Reading Side-Chain Changes at a Designed Protein Interface

The target is a DUF982 domain-containing protein, and the binder is a small designed protein of 79 residues.

Target sequence: MPPGNSTWTDPVELTLQSGLERTFREPYDALYFLEEEWPTRSGAAYERAKRWCRLAIETDEAADVARKAFIAAARQAGMLAGAGVGRGNSSAGGRMAVA

Starting binder sequence: SEEERLERIKERLVRLMVRHLKENFGDEEVSEDALAAVLRHLMEDVNSFDELKEFVRQFVRNFNFSESVLEELMEVVEN

Structure prediction before any mutation:
Amino acid sequence: MPPGNSTWTDPVELTLQSGLERTFREPYDALYFLEEEWPTRSGAAYERAKRWCRLAIETDEAADVARKAFIAAARQAGMLAGAGVGRGNSSAGGRMAVA
Amino acid sequence: SEEERLERIKERLVRLMVRHLKENFGDEEVSEDALAAVLRHLMEDVNSFDELKEFVRQFVRNFNFSESVLEELMEVVEN
């Protein structure tokens, strides 16, 4: 009987300092990364991201806020250097679907 | 009633807390309605003025707000 089951419809993609790309689809995974693998474990944005992600694990209402807080922390830590760079994310190249 | 006063004070707090949170998200735009919904949900477990005061203290501490923000929010609870 797990508490909350929040997920992000629009995942967050980070470019780590190694250059490796990581994709986060749930606040739970983001919180683990913040607590265990974050390069700089200080600062207001970092602490806010942890709090919101922790809340979002149990509260679907917090999912969007946590996503944005996680993005803000990643930007401050320099892991969103590719944020918006690789994608304008207009999905113009789709194929025609048969109704 | 005292329950009605508690709920009115919660709503005042939500509006002020949303304002302060918006100032802290930098370049990322966050919906005020989303922030308010989260705060209301968190306050569902707050059933007394003493608990509400502690919620305010935790809010200020958790988000690293200044003492002046704490004083502002606490005045709402206490008046």
């Amino acid at each position: 009987m797990p508490p909350g089951n929040s997920t992000w419809t629009d995942p967050v993609e980070l470019t780590l300092q190694s250059g490796l790309e990581r994709t986060f689809r749930e606040p739970y995974d983001a919180l683990y990364f913040l607590e265990e693998e974050w390069p700089t474990r200080s600062g207001a944005a970092y602490e806010r991201a942890k709090r919101w992600c922790r809340l979002a694990i149990e509260t679907d209402e917090a999912a969007d806020v946590a996503r944005k807080a996680f993005i803000a922390a990643a930007r401050q830590a320099g892991m969103l250097a590719g944020a918006g760079v690789g994608r304008g994310n207009s999905s113009a190249g789709g194929r025609m679907a048969v109704a | 009633s005292e329950e009605e006063r508690l709920e009115r004070i919660k709503e005042r707090l939500v509006r002020l807390m949303v304002r302060h949170l918006k100032e802290n998200f930098g370049d990322e735009e966050v919906s005020e309605d989303a922030l308010a919904a989260v705060l209301r949900h968190l306050m569902e477990d707050v059933n007394s003025f003493d608990e509400l005061k502690e919620f305010v203290r935790q809010f200020v501490r958790n988000f690293n707000f200044s003492e002046s923000v704490l004083e502002e929010l606490m005045e709402v609870v206490e008046n």

Every verdict on binding below comes from a computed estimate of the interface, and the structures are computed as well; nothing here was measured.

The first variant carried A34H, a change in helix 2 of the binder. With A34H, the binder was predicted to bind the target less tightly. Neither the starting design nor this variant gave a model whose placement on the target could be trusted, so there were no reliable contacts to compare and the drop went unexplained. The starting design remained the current lead.

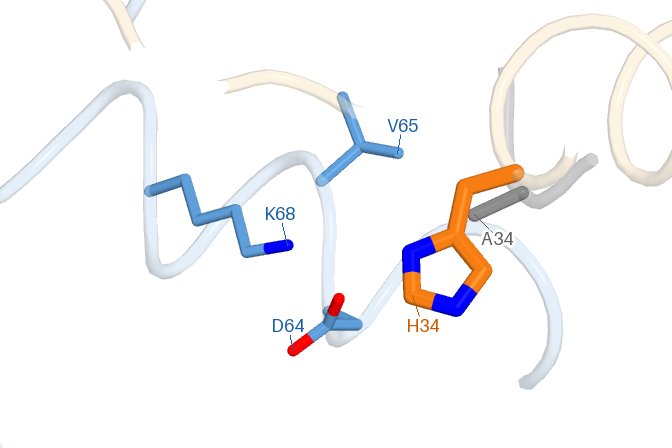
Close-up of A34H, with the old side chain in gray, the new one in orange and the target's D64, V65 and K68 in blue. Each close-up shows one of several predicted models, with close polar atoms joined by dashes; the text follows the consensus of the predictions, so the two can differ.

The next variant carried N62Y, in helix 3 of the binder. Its predicted grip on the target was far tighter than before, and it became the current lead. The model now had a trustworthy placement. In it, the side chain of Y62 packed against the target's R51 and hydrogen-bonded to that residue's backbone, while the backbone of Y62 made a further hydrogen bond to R51. Tyrosine probably suited this spot because it joins a broad aromatic ring to a polar hydroxyl group, where asparagine is small and only polar.

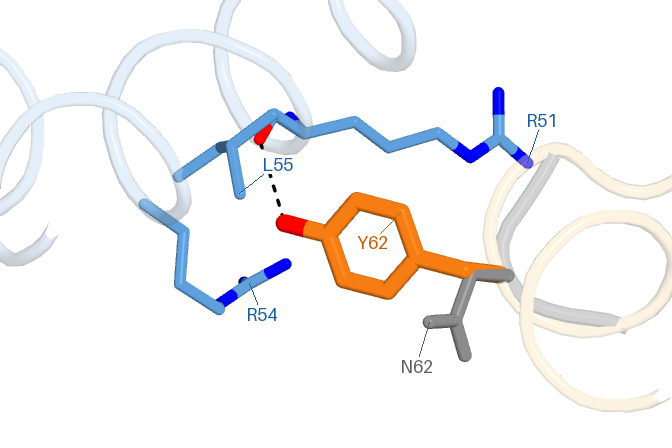
Close-up of N62Y, with the old binder laid onto the new pose and the target's R51, R54 and L55 drawn.

Then came E28I, in the loop after helix 1. The interaction made by the E28I variant gained a great deal of predicted strength over the current lead, and the change was kept. E28 had rested against the target's A72 and formed a salt bridge with its R75. I28 gave up the salt bridge but stayed against A72, and the binder's nearby V30 now packed on the target's K68. A likely reason is that a greasy side chain matches the small, nonpolar A72 better than a charged one does, by enough to outweigh the lost charge pair.

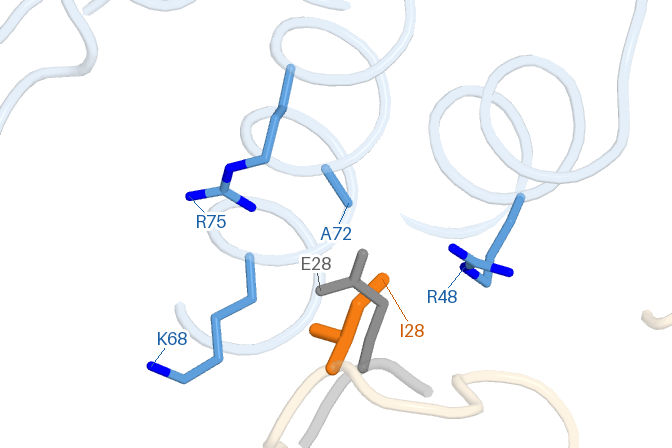
Close-up of E28I beside the target's R48, K68, A72 and R75.

A34L returned to helix 2. With this change, the binder was predicted to bind the target far less tightly, so the lead stayed as it was. A34 had sat at the edge of the interface, lightly touching the target's E61 and V65. L34 made equally slight contact with D64 and V65, and the binder's V30 gained packing on V65. Nothing in those contacts accounts for so large a loss.

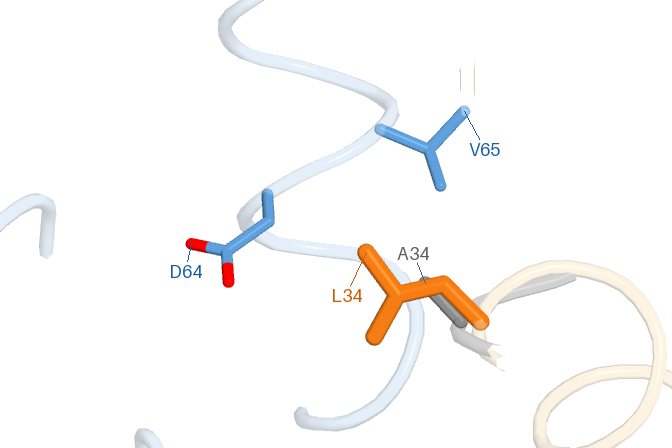
Close-up of A34L, with the target's D64 and V65 drawn.

F25L changed a residue near the end of helix 1. The variant's predicted grip on the target was about as tight as before, and the lead was not replaced. F25 had packed on the target's R48, W52, V65 and A69; L25 kept all of these but A69. Around it, I28 picked up packing on K68 and A69, and the backbone of E29 hydrogen-bonded to K68, while V30 let go of K68. Both side chains are large and nonpolar, which may be why the exchange cost so little.

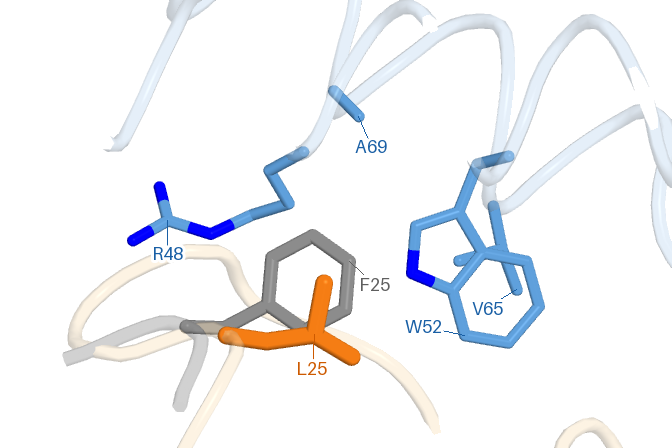
Close-up of F25L against the target's R48, W52, V65 and A69.

A37D placed an acid in the middle of helix 2. The interaction made by this variant lost much of its predicted strength against the current lead, which was retained. Both A37 and D37 only grazed the target's E61. The likely trouble is charge: aspartate and glutamate are both negative, and they would tend to repel each other.

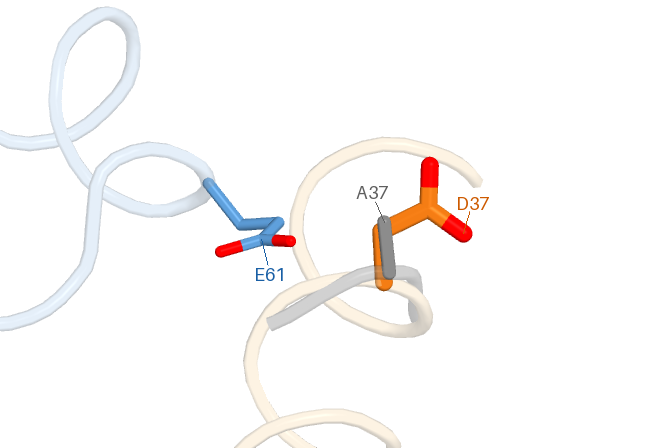
Close-up of A37D facing the target's E61.

H41R lay further along helix 2. With H41R, the binder was predicted to bind the target about as tightly as before, and the lead did not change. Histidine and arginine both packed on the target's T59 and E61. Both are sizeable polar side chains, so either could plausibly serve beside a threonine and a glutamate.

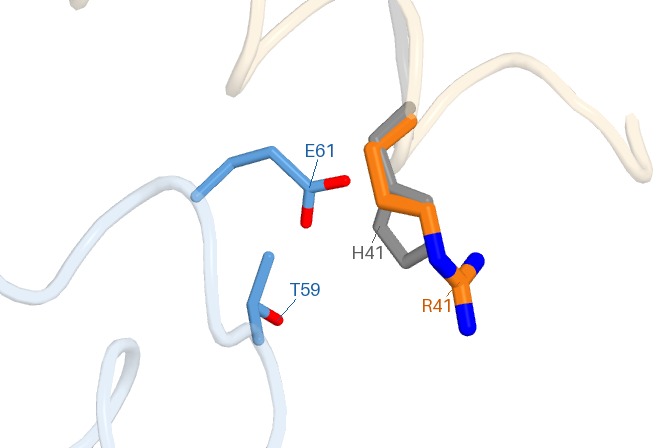
Close-up of H41R, with the target's T59 and E61 drawn.

N24W was next, near the end of helix 1. The variant's predicted grip on the target was far looser than before, and the change was dropped. N24 had offered a backbone hydrogen bond to the target's R48. W24 kept that bond and added packing on R48, R51 and W52, yet F25 lost its packing on R48 and Y62 lost its backbone hydrogen bond to R51. The bulk of tryptophan may have disturbed neighbors that were already well placed, so more contact at one position did not mean a better interface.

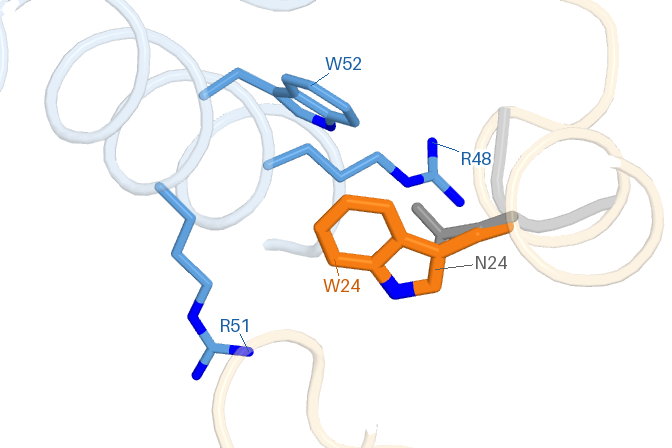
Close-up of N24W among the target's R48, R51 and W52.

Three changes were then made together: N24Q, F25M and H41R. The interaction made by this variant gained predicted strength over the current lead, and all three changes were carried forward. Q24 only brushed the target's R48 and R51, without the old backbone bond to R48. M25 packed on R48 and W52 but no longer on V65 or A69, and R41 held the same contacts with T59 and E61 as H41. Elsewhere, I28 packed on R48 and K68, and the backbone of E29 hydrogen-bonded to K68, while Y62 lost its backbone bond to R51. H41R alone had made little difference, but N24Q and F25M were not tested singly, so the gain belongs to the set.

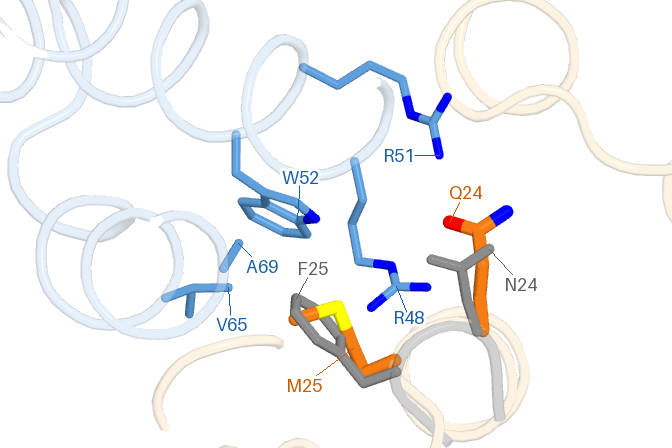
Close-up of F25M and N24Q with the target's R48, R51, W52, V65 and A69.

R8A changed a residue in helix 1. With R8A, the binder was predicted to bind the target about as tightly as before, and the lead stayed in place. Neither R8 nor A8 held any lasting contact with the target, which probably explains why losing a long charged side chain mattered so little.

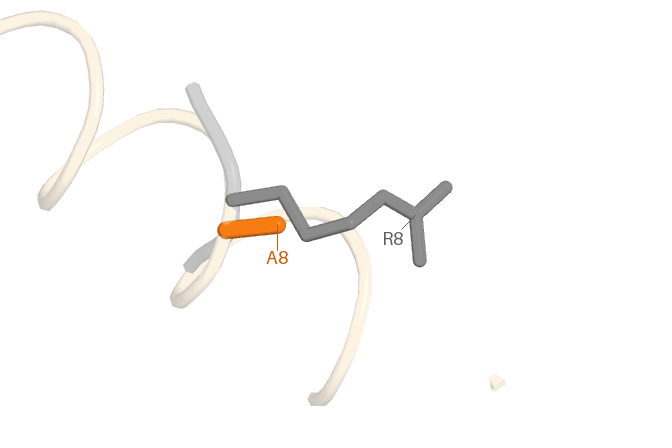
Close-up of R8A, where no target residue is close enough to be drawn.

A34L, L35I and R41T were tried together in helix 2. The variant's predicted grip on the target was far looser than before, and none of the three was kept. L34 packed on the target's D64 and V65. L35 had packed on W52 and V65, but I35 held neither. T41 kept E61 and lost T59, and E29 lost its backbone bond to K68. A34L had also done badly alone, though the trial cannot divide the blame among the three.

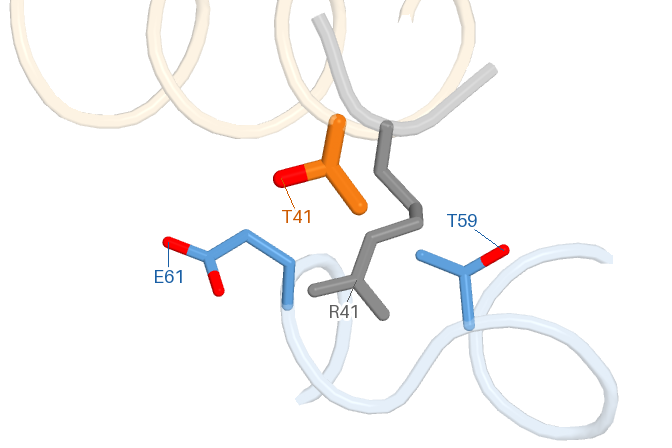
Close-up of R41T from this variant, with the target's T59 and E61 drawn.

R41G stripped position 41 of its side chain. The interaction made by this variant lost predicted strength against the current lead, so R41 stayed. Arginine had packed on the target's T59 and E61; glycine reached neither. With no side chain to offer, it probably just left that part of the interface empty.

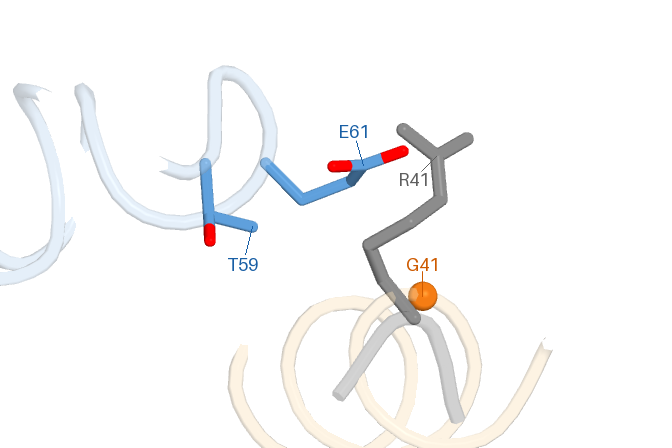
Close-up of R41G beside the target's T59 and E61.

E54R reversed a charge in helix 3. With E54R, the binder was predicted to bind the target about as tightly as before, and the lead was unchanged. Neither side chain made steady contact with the target, so the reversal probably had little there to act on.

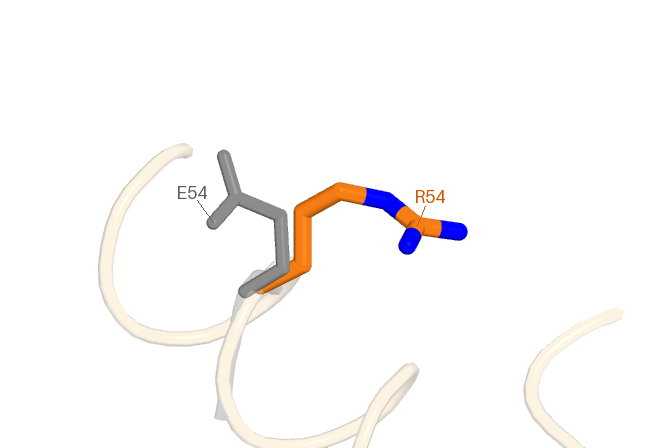
Close-up of E54R, where no target residue is close enough to be drawn.

D45P put a proline in the loop after helix 2. The variant's predicted grip on the target was about the same as before, and the change was not adopted. Neither D45 nor P45 had a steady contact with the target, which probably accounts for the small effect.

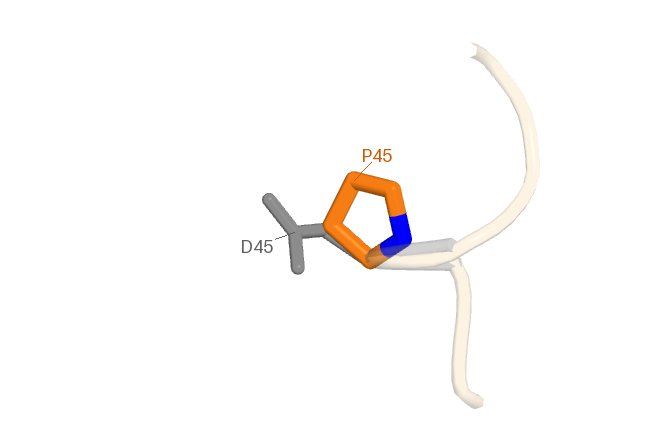
Close-up of D45P, where no target residue is close enough to be drawn.

A34M, R41P and Y62F were made together. The interaction made by this variant roughly kept the predicted strength of the current lead, which was not replaced. M34 packed on the target's D64 and K68, and P41 kept E61 but not T59. F62 lost the hydrogen bond to the backbone of R51 but packed on R51, R54 and L55. The backbone of M25 gained a hydrogen bond to R48 and I28 gained packing on A69, while L42 lost L55. The extra nonpolar packing of phenylalanine may have made up for the missing hydroxyl, but with three changes at once that stays a guess.

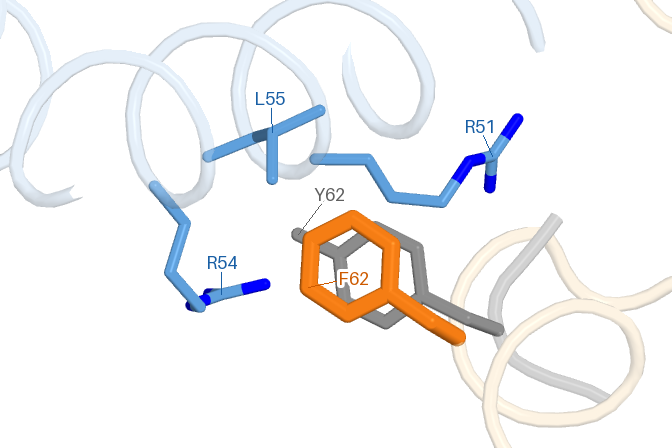
Close-up of Y62F from this variant, with the target's R51, R54 and L55 drawn.

Y62N put the original asparagine back in helix 3. With Y62N, the binder was predicted to bind the target less tightly, and Y62 was retained. Tyrosine's packing on R51 and its hydrogen bond to that residue's backbone gave way to a faint touch. Asparagine is probably too small, and lacks the aromatic ring, to fill the same role.

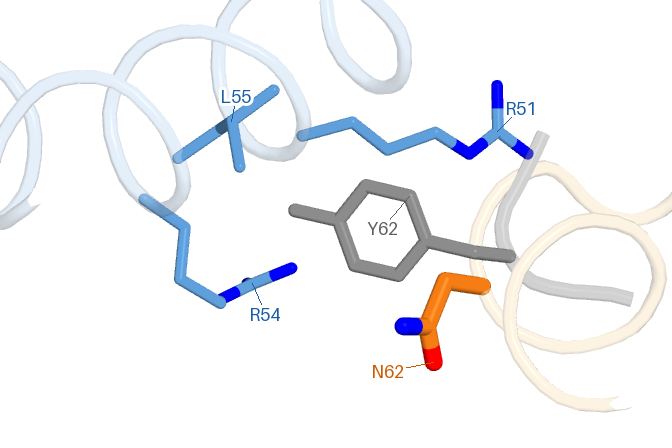
Close-up of Y62N near the target's R51, R54 and L55.

K22Q removed a positive charge from helix 1. The variant's predicted grip on the target was about as tight as before, and the lead stood. Neither K22 nor Q22 had a steady contact with the target, so the charge probably counted for little there.

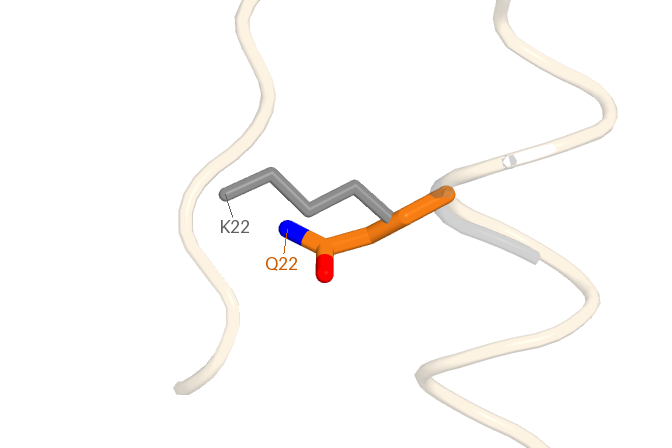
Close-up of K22Q, where no target residue is close enough to be drawn.

L35H, R41M and F63W were combined across helices 2 and 3. The interaction made by this variant lost much of its predicted strength against the current lead, and all three were rejected. In the lead, L35 packed on the target's W52 and V65, R41 on T59 and E61, and F63 on W52. The variant gave no placement reliable enough to read new contacts from. Putting a polar histidine where leucine met W52 and V65 may have hurt, but the changes were not separated.

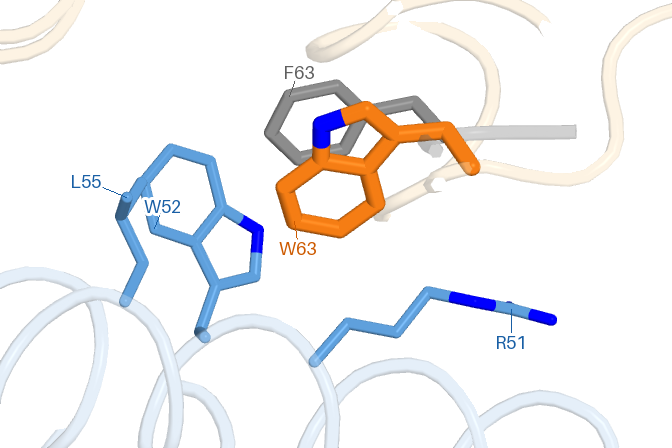
Close-up of F63W from this variant, with the target's R51, W52 and L55 drawn.

The best design overall was therefore the one carrying N24Q, F25M, E28I, H41R and N62Y, predicted to bind far more tightly than the starting design.

Final binder sequence: SEEERLERIKERLVRLMVRHLKEQMGDIEVSEDALAAVLRRLMEDVNSFDELKEFVRQFVRYFNFSESVLEELMEVVEN

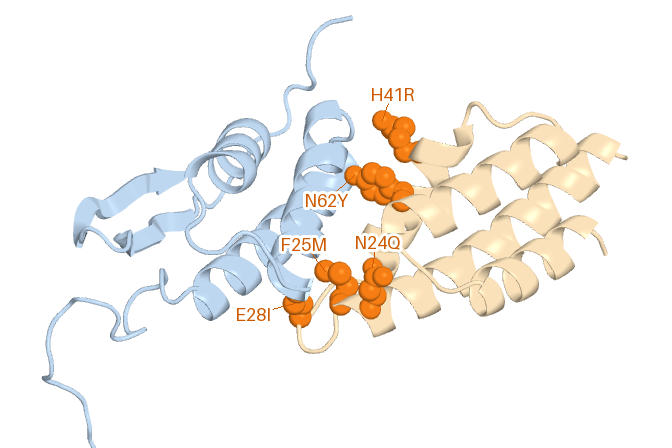
The whole final complex, with the target in pale blue, the binder in pale orange and the side chains that differ from the start as orange spheres.

What the predictions favor for this target is a nonpolar core around its W52, with the binder's L21, M25, L35, V38 and F63 all packing there. Position 25 seems to accept more than one large nonpolar side chain. Position 28 favors a greasy residue such as isoleucine, against A72 and the nonpolar parts of R48 and K68. Position 62 favors an aromatic ring over R51: tyrosine did well, phenylalanine held up in company with other changes, and asparagine did worse. Position 41 takes histidine or arginine beside T59 and E61, and glycine is best avoided; proline passed only as part of a set. Position 37 should stay free of negative charge, because it faces E61. Position 34 is safest as alanine, since leucine did badly there for reasons the contacts do not show, while methionine was tolerated only alongside other changes. Tryptophan at position 24 is also best avoided, despite the contacts it adds. Changes at positions 8, 22, 45 and 54, away from the target, are expected to matter little to binding.